Biochemist: The target is the thiamine biosynthesis protein ThiS from an unclassified Rheinheimera: MHGHQIIELTVNQQPFVIEAKATVAALLTAWSGEPDGQLKVAVALNQQVLPRKKWSTQQLQHQDELLIFNLVAGG

The starting antibody Fv, numbered sequentially along each chain, is: VH: EVQLVESGGGLVQPGGSLRLSCAASEFTISDYMMSWVRQAPGKGLEWVSVISVDDLTAYADSVKGRFTISRDSSKNTLYLQMNSLRAEDTAVYYCARHGLQFTFAYWGQGTLVTVSS VL: DIQMTQPPSPLFASVGDRVTITCRASQSIGKFLAWYQQKPGKAPKLLIYKASTLQSGVPSRFSGSGSETEFTLTISSLQPDDFATYYCQQTYNAHATFGQGTKVEIK

A model of the two together, with the target as the first chain:
């Protein structure tokens, strides 16, 4: 019963797998490959905008929908 | 009902400056992502700038370095400071509140900026 | 930047016609696509987001489909109020880009 639990959610409408109890900050680091403090993005969790100050405390759930909106043009 | 009312448009010479305002009602402007979108006469829509709930900003390449988006929470108002204006900046400027999936769900009526000698 | 391409305007149609408007993205954008309606002298109105979800208050004769790079807006039975210009927009990133618009005109 206490094996590592994994949850599946969507990031920008694509499946994403991460450990249960992961925070939004942890997901952003895994998703981008960069520390979340360097990301210039807006984030919505389940259609509600999530300010950066909540990223490190907001835990993710199975079937959550995360939208990541890049604010910086790559060119 | 959500309302956005732009003001501050007008006639200005090339190289001039203008500040647009967008007064918001029925919602707190700092709780939402907000954008400016413009439309040159007879042309399509062009996104200009966005400000996030964390005050992170982004700009279209055509205006970067010349335009500054900002907001004043105490006045519930979004601004666009436009400097070094060019003829190609002539357009109706719309204030827009982002909706679900970062769409432009609510729009103001627009304010016309004409840049001409 | 992600380029959005719509067919050349105008598209001529009669009341009662089934009208389809296409939109193509220069790269895959999943279902991050919105459709807007705009009438002369007025602001655009959001019709559809997530490629196929109707915005509240939009008549059910409007529908959207597609994913990745190809998208379609359909008006099942054109009404007089539907003569307007329609824009697609990628919602994939903050550097929003719109198609050039497809104007639906009376035949």
């Amino acid at each position: 019963m206490h094996g590592h639990q994994i949850i599946e959610l969507t990031v920008n409408q694509q499946p994403f797998v991460i450990e249960a109890k992961a925070t939004v900050a942890a997901l952003l680091t895994a998703w981008s490959g960069e520390p979340d403090g360097q990301l210039k993005v807006a984030v919505a969790l389940n259609q509600q905008v999530l300010p950066r100050k909540k990223w490190s405390t907001q835990q993710l759930q199975h079937q959550d929908e995360l939208l990541i909106f890049n604010l910086v043009a790559g060119g | 009902e959500v309302q956005l009312v732009e003001s501050g448009g007008g006639l200005v010479q090339p190289g001039g400056s203008l500040r647009l305002s967008c007064a918001a009602s029925e919602f707190t402007i700092s709780d939402y992502m907000m954008s400016w979108v413009r439309q040159a006469p007879g042309k399509g829509l062009e996104w200009v700038s966005v400000i996030s709930v964390d005050d992170l900003t982004a700009y279209a390449d055509s205006v970067k370095g010349r335009f500054t988006i900002s907001r004043d929470s105490s006045k519930n108002t979004l601004y666009l400071q436009m400097n070094s204006l060019r003829a190609e900046d002539t357009a109706v400027y719309y204030c827009a509140r982002h909706g679900l999936q970062f769409t432009f769900a609510y729009w103001g009526q627009g304010t016309l900026v004409t840049v001409s000698s | 930047d992600i380029q959005m391409t719509q067919p050349p305007s105008p598209l001529f149609a009669s009341v009662g016609d089934r009208v389809t408007i296409t939109c193509r993205a220069s790269q895959s954008i999943g279902k991050f696509l919105a459709w807007y309606q705009q009438k002369p002298g007025k602001a655009p109105k959001l019709l559809i987001y997530k490629a196929s979800t109707l915005q509240s208050g939009v008549p059910s004769r409007f529908s959207g489909s597609g994913s990745e790079t190809e998208f379609t807006l359909t008006i099942s039975s054109l009404q007089p109020d539907d003569f307007a210009t329609y824009y697609c927009q990628q919602t994939y990133n903050a550097h929003a880009t719109f198609g050039q618009g497809t104007k639906v005109e009376i035949k």

Structural biologist: All structures and outcomes here come from a prediction model and may not reflect real binding.

Biochemist: What consequence does VH Phe102Val have for binding?

Structural biologist: Predicted binding becomes weaker. In CDR-H3, the phenylalanine lies against the target's Ala42, Leu67 and Phe69, while valine reaches only Phe69. Nearby contacts shuffle too, with VH Met33 losing its hold on the target. Valine is probably too short to cover this hydrophobic strand surface.

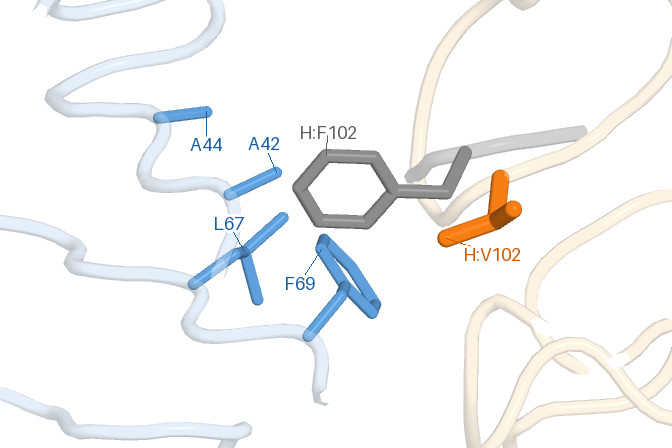
VH Phe102Val, with the old side chain in gray, the new one in orange, and target Ala42, Ala44, Leu67 and Phe69 in blue. Here and below, any dashes link polar atoms that lie close in one sampled model; a bond that most other predictions lack is treated as absent in the text.

Biochemist: What is the net effect of VL Tyr92Ile?

Structural biologist: A predicted loss, and the mutant has no reliable pose. This CDR-L3 tyrosine only grazes target Phe69, so its contacts don't explain the result. The ring may help support its own loop.

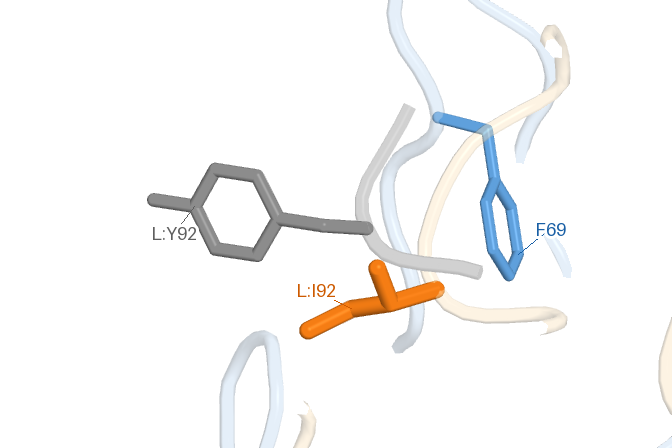
VL Tyr92Ile beside target Phe69.

Biochemist: How does VL Lys31Trp + Lys50Leu change affinity?

Structural biologist: It probably lowers it sharply, and the model cannot place the binder with confidence. VL Lys31 in CDR-L1 brushes target Gln13, while VL Lys50 in CDR-L2 brushes Gln13, Gln47 and Glu65. Hydrophobic side chains may suit that polar patch poorly, but neither swap can be blamed individually.

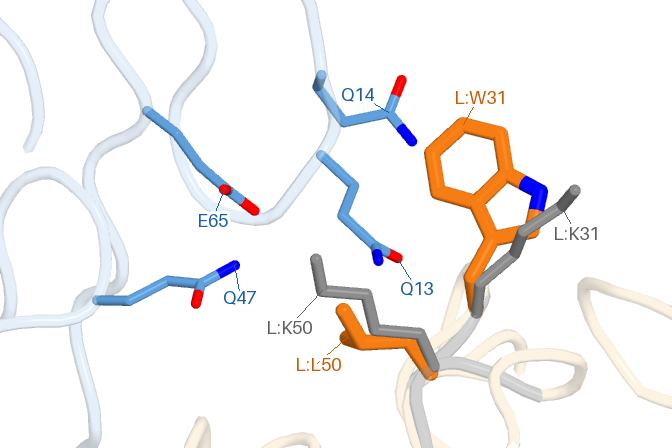
VL Lys31Trp + Lys50Leu laid onto the earlier pose, with target Gln13, Gln14, Gln47 and Glu65.

Biochemist: True or false: VL His95Met changes binding very little.

Structural biologist: False; modelled binding improves, and this mutant becomes the current lead. At this CDR-L3 position, histidine rests against target Ala73 and hydrogen-bonds to its backbone. Methionine keeps only the packing. Elsewhere, VH Thr57 gains a backbone hydrogen bond to target Lys40, VH Phe102 reaches Ala44 and VL Asn93 meets Asn70, although VH Met33 leaves Ala42. The benefit may come from that wider resettling.

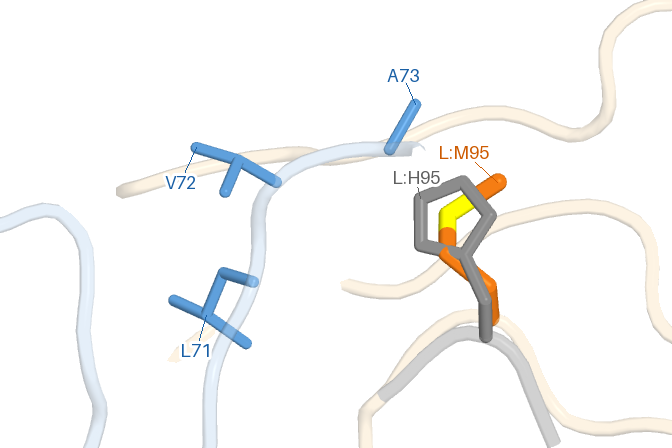
VL His95Met near target Leu71, Val72 and Ala73.

Biochemist: What does VH Leu56Ile do to binding?

Structural biologist: Binding is expected to become much weaker, with no dependable pose. The leucine, in CDR-H2, sits against the target's Lys40, Arg52 and Leu71. Isoleucine is just as hydrophobic but branches closer to the backbone, so shape seems to matter here.

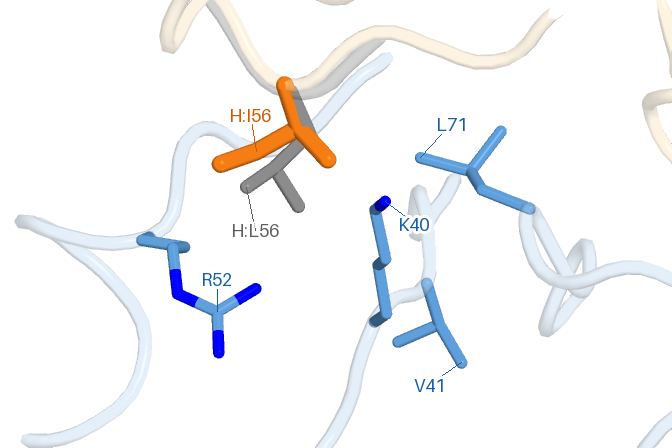
VH Leu56Ile laid onto the earlier pose, with target Lys40, Val41, Arg52 and Leu71.

Biochemist: What is the net effect of changing the current lead by VH Thr57Ile?

Structural biologist: A large predicted loss, and the pose becomes uncertain. This CDR-H2 threonine bonds to target Lys40 through its backbone, which isoleucine could also do, so the contact alone doesn't explain it. Replacing the hydroxyl with a larger nonpolar group might disturb the loop.

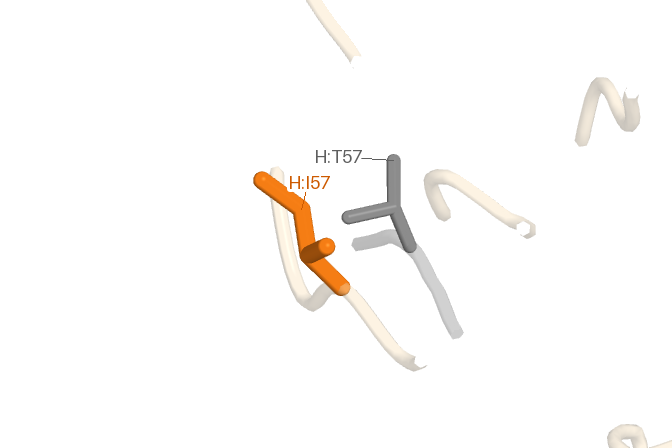
VH Thr57Ile, with no target residue close enough to be drawn.

Biochemist: How does VL Phe32Leu + Lys50Leu affect affinity?

Structural biologist: It probably lowers it a great deal, and no convincing pose emerges. The CDR-L1 phenylalanine covers the target's Asn12, Gln13 and Leu67, where leucine would offer less flat surface. VL Lys50 only skims Gln13. Both mutants containing Lys50Leu fare badly, but each has a second swap, so the cause stays open.

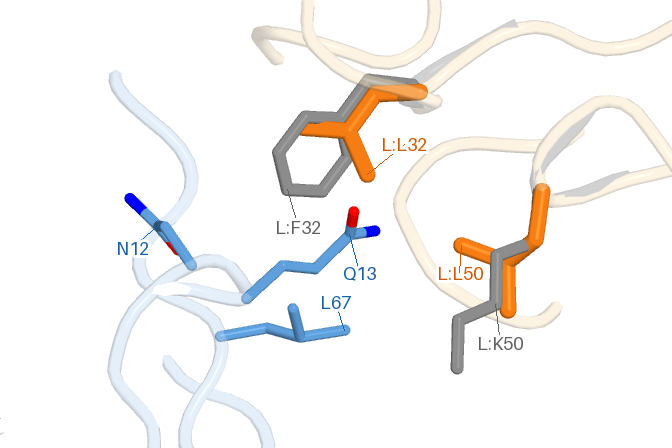
VL Phe32Leu + Lys50Leu laid onto the earlier pose, with target Asn12, Gln13 and Leu67.

Biochemist: True or false: compared with the current lead, VH Phe102Trp makes little difference.

Structural biologist: False; predicted binding improves, and this is now the current lead, with VL Met95 retained. Phenylalanine was touching the target's Ala42, Ala44 and Phe69. Tryptophan keeps those and adds Val43 and Leu67, so its broader ring appears to fill the surface that valine left uncovered. Around it, VH Gln101 hydrogen-bonds to target Gln13 and packs against Leu67, and VL Lys50 forms a salt bridge with Glu65. VL Asn93 loses touch with Asn70.

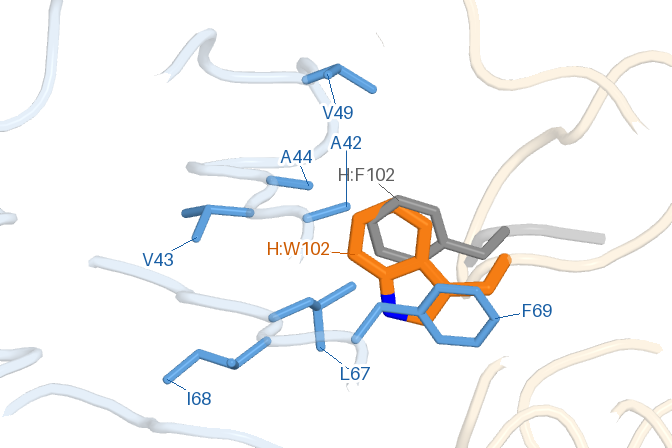
VH Phe102Trp among target residues including Ala42, Val43, Ala44, Leu67 and Phe69.

Biochemist: What consequence does VH Ser52Asp have?

Structural biologist: Essentially none is predicted, so the current lead keeps its serine. That CDR-H2 residue scarcely reaches target Leu71. Aspartate packs against it, but the salt bridge between VL Lys50 and target Glu65 disappears. The gain and loss may offset each other.

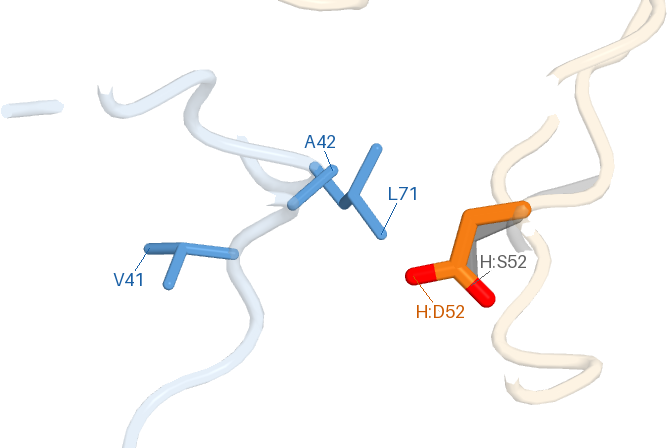
VH Ser52Asp with target Val41, Ala42 and Leu71.

Biochemist: What is the net effect of VH Asp54Ile?

Structural biologist: A large loss in computed binding, without a trustworthy pose. The CDR-H2 aspartate nestles against the target's Pro51 and Arg52 and hydrogen-bonds to the Arg52 backbone. Isoleucine's side chain cannot make that bond, and it removes a negative charge beside the arginine, which plausibly accounts for the drop.

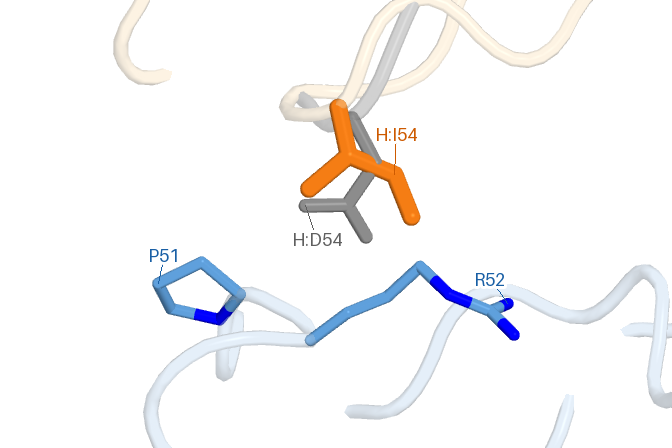
VH Asp54Ile laid onto the earlier pose, with target Pro51 and Arg52.

Biochemist: How does VH Ser52Pro change affinity?

Structural biologist: It probably lowers it steeply, leaving the pose unresolved. Serine's faint contact with target Leu71 seems too little to explain that. Since aspartate is tolerated, I suspect that proline, with its rigid ring and missing backbone NH, distorts CDR-H2.

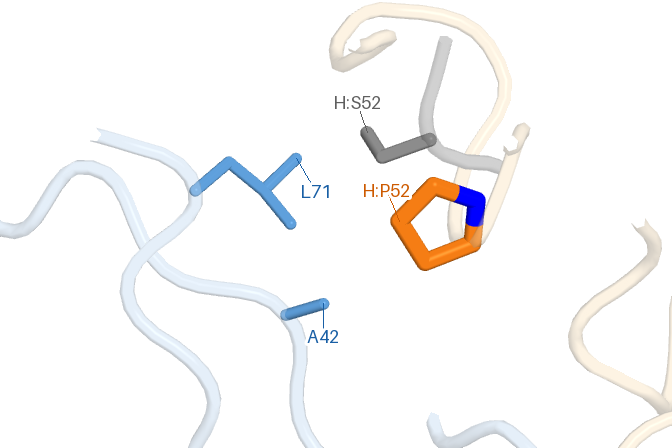
VH Ser52Pro with target Ala42 and Leu71.

Biochemist: True or false: VH Thr103Ser + VL Met95His leaves binding much the same.

Structural biologist: False; binding is expected to improve, and both swaps join VH Trp102 in the current lead. By this stage VL Met95 has no stable target contact. Restoring histidine recovers the packing and backbone hydrogen bond with target Ala73, and VH Met33 regains Ala42. At VH 103, in CDR-H3, neither threonine nor serine steadily touches the target, but an indirect effect is possible, so the credit can't be divided. Methionine's earlier advantage may have depended on its surroundings.

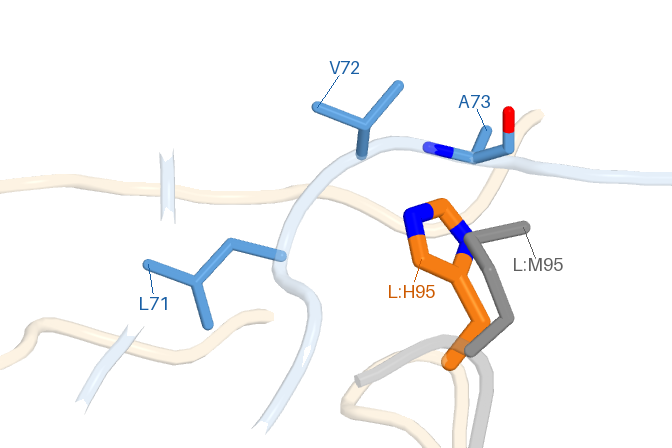
VL Met95His near target Leu71, Val72 and Ala73.

Biochemist: What does VH Trp102Arg + VL Lys31Ser mean for binding?

Structural biologist: Predicted binding becomes far weaker, and the model finds no firm placement. Arginine would put a charge on the hydrophobic patch that tryptophan covers, from target Ala42 to Ala44 plus Leu67 and Phe69. VL Lys31 has a backbone hydrogen bond to target Gln13, which serine could in principle keep. Arginine is the likelier culprit, though it isn't tested alone.

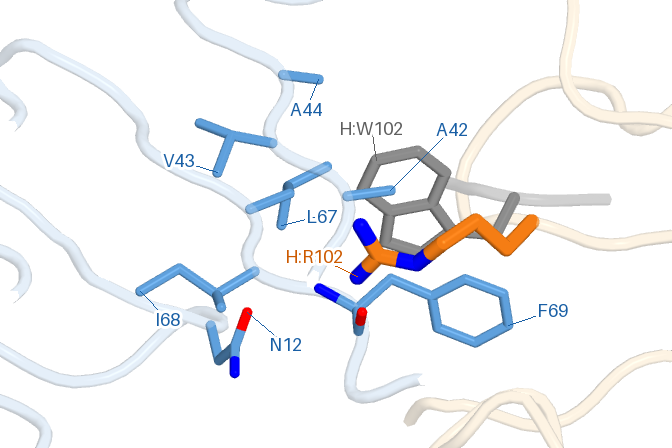
VH Trp102Arg among target residues including Ala42, Val43, Ala44, Leu67 and Phe69.

Biochemist: What is the net effect of VH Asp31Glu + Trp102Tyr?

Structural biologist: A large predicted loss. At VH 31, in CDR-H1, neither acid makes a lasting target contact. Tyrosine still packs against target Ala42, Leu67 and Phe69 and hydrogen-bonds to the backbones of Ala42, Ala44 and Leu67, but it gives up tryptophan's packing with Val43 and Ala44. VH Gln101 also loses its bonds to target Gln13 and Glu65, and VL Lys50 its salt bridge. The hydroxyl's new bonds may not repay those losses, although the glutamate could contribute too.

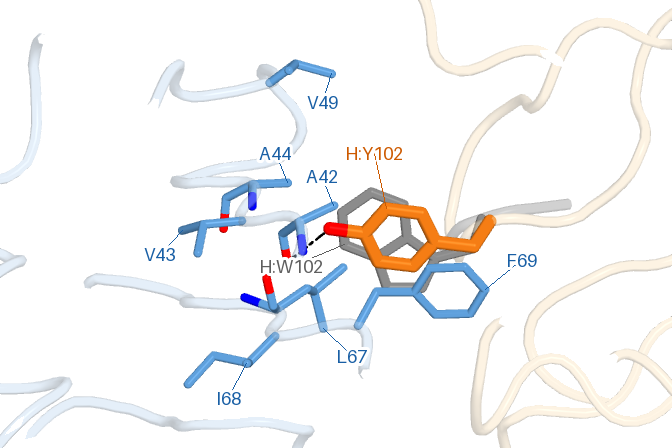
VH Trp102Tyr among target residues including Ala42, Val43, Ala44, Leu67 and Phe69.

Biochemist: How does VL Tyr92Trp change affinity?

Structural biologist: It probably lowers it, so the tyrosine stays. Either ring only grazes target Phe69, while VH Met33 loses Ala42 in the mutant. With isoleucine also unfavorable, tyrosine may best fit the binder's own structure, though the target contacts don't settle it.

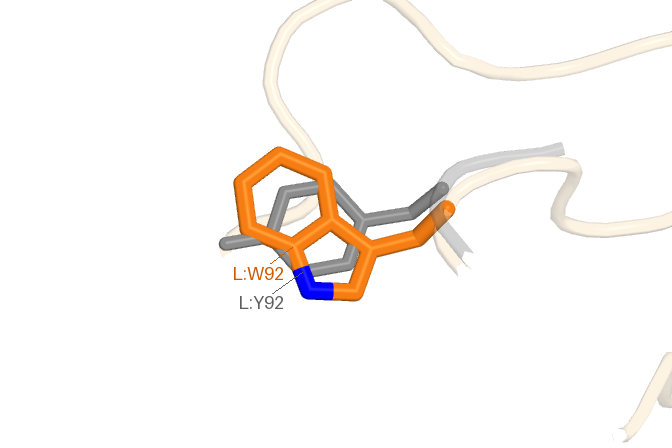
VL Tyr92Trp, with no target residue close enough to be drawn.

Biochemist: Which design comes out best overall?

Structural biologist: The one carrying VH Phe102Trp + Thr103Ser, with VL 95 back at its original histidine. It is predicted to bind far better than the start, with a confidently modelled interface.

Its sequence is: VH: EVQLVESGGGLVQPGGSLRLSCAASEFTISDYMMSWVRQAPGKGLEWVSVISVDDLTAYADSVKGRFTISRDSSKNTLYLQMNSLRAEDTAVYYCARHGLQWSFAYWGQGTLVTVSS VL: DIQMTQPPSPLFASVGDRVTITCRASQSIGKFLAWYQQKPGKAPKLLIYKASTLQSGVPSRFSGSGSETEFTLTISSLQPDDFATYYCQQTYNAHATFGQGTKVEIK

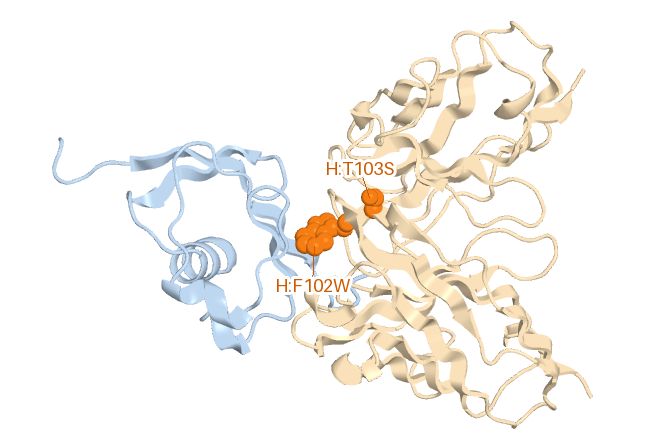
The whole final complex, with the target in pale blue, the binder in pale orange and the side chains that differ from the start as orange spheres.

Biochemist: So what does this target want from a binder?

Structural biologist: The predictions favor a broad, largely nonpolar ring at VH 102, preferably tryptophan, over the target's Ala42, Val43, Ala44, Leu67 and Phe69. VH Met33 and VL Phe32 add packing alongside it.

Around that center, they favor polar partners: VH Gln101 for target Gln13 and Glu65, VL Lys50 for Glu65, and VH Asp54 for Arg52. In CDR-H2, leucine at VH 56 suits target Lys40 and Leu71, with threonine kept at VH 57. In CDR-L3, VL Ala94 pairs its backbone with target Asn70, and VL His95 holds Ala73 in the final setting.

They disfavor valine at VH 102, isoleucine at VH 54, 56 or 57, proline at VH 52, and either tested replacement of VL Tyr92. On the weaker evidence of paired swaps, they also argue against arginine or tyrosine at VH 102, leucine at VL 32, and hydrophobic replacements for the VL lysines facing the target's polar edge.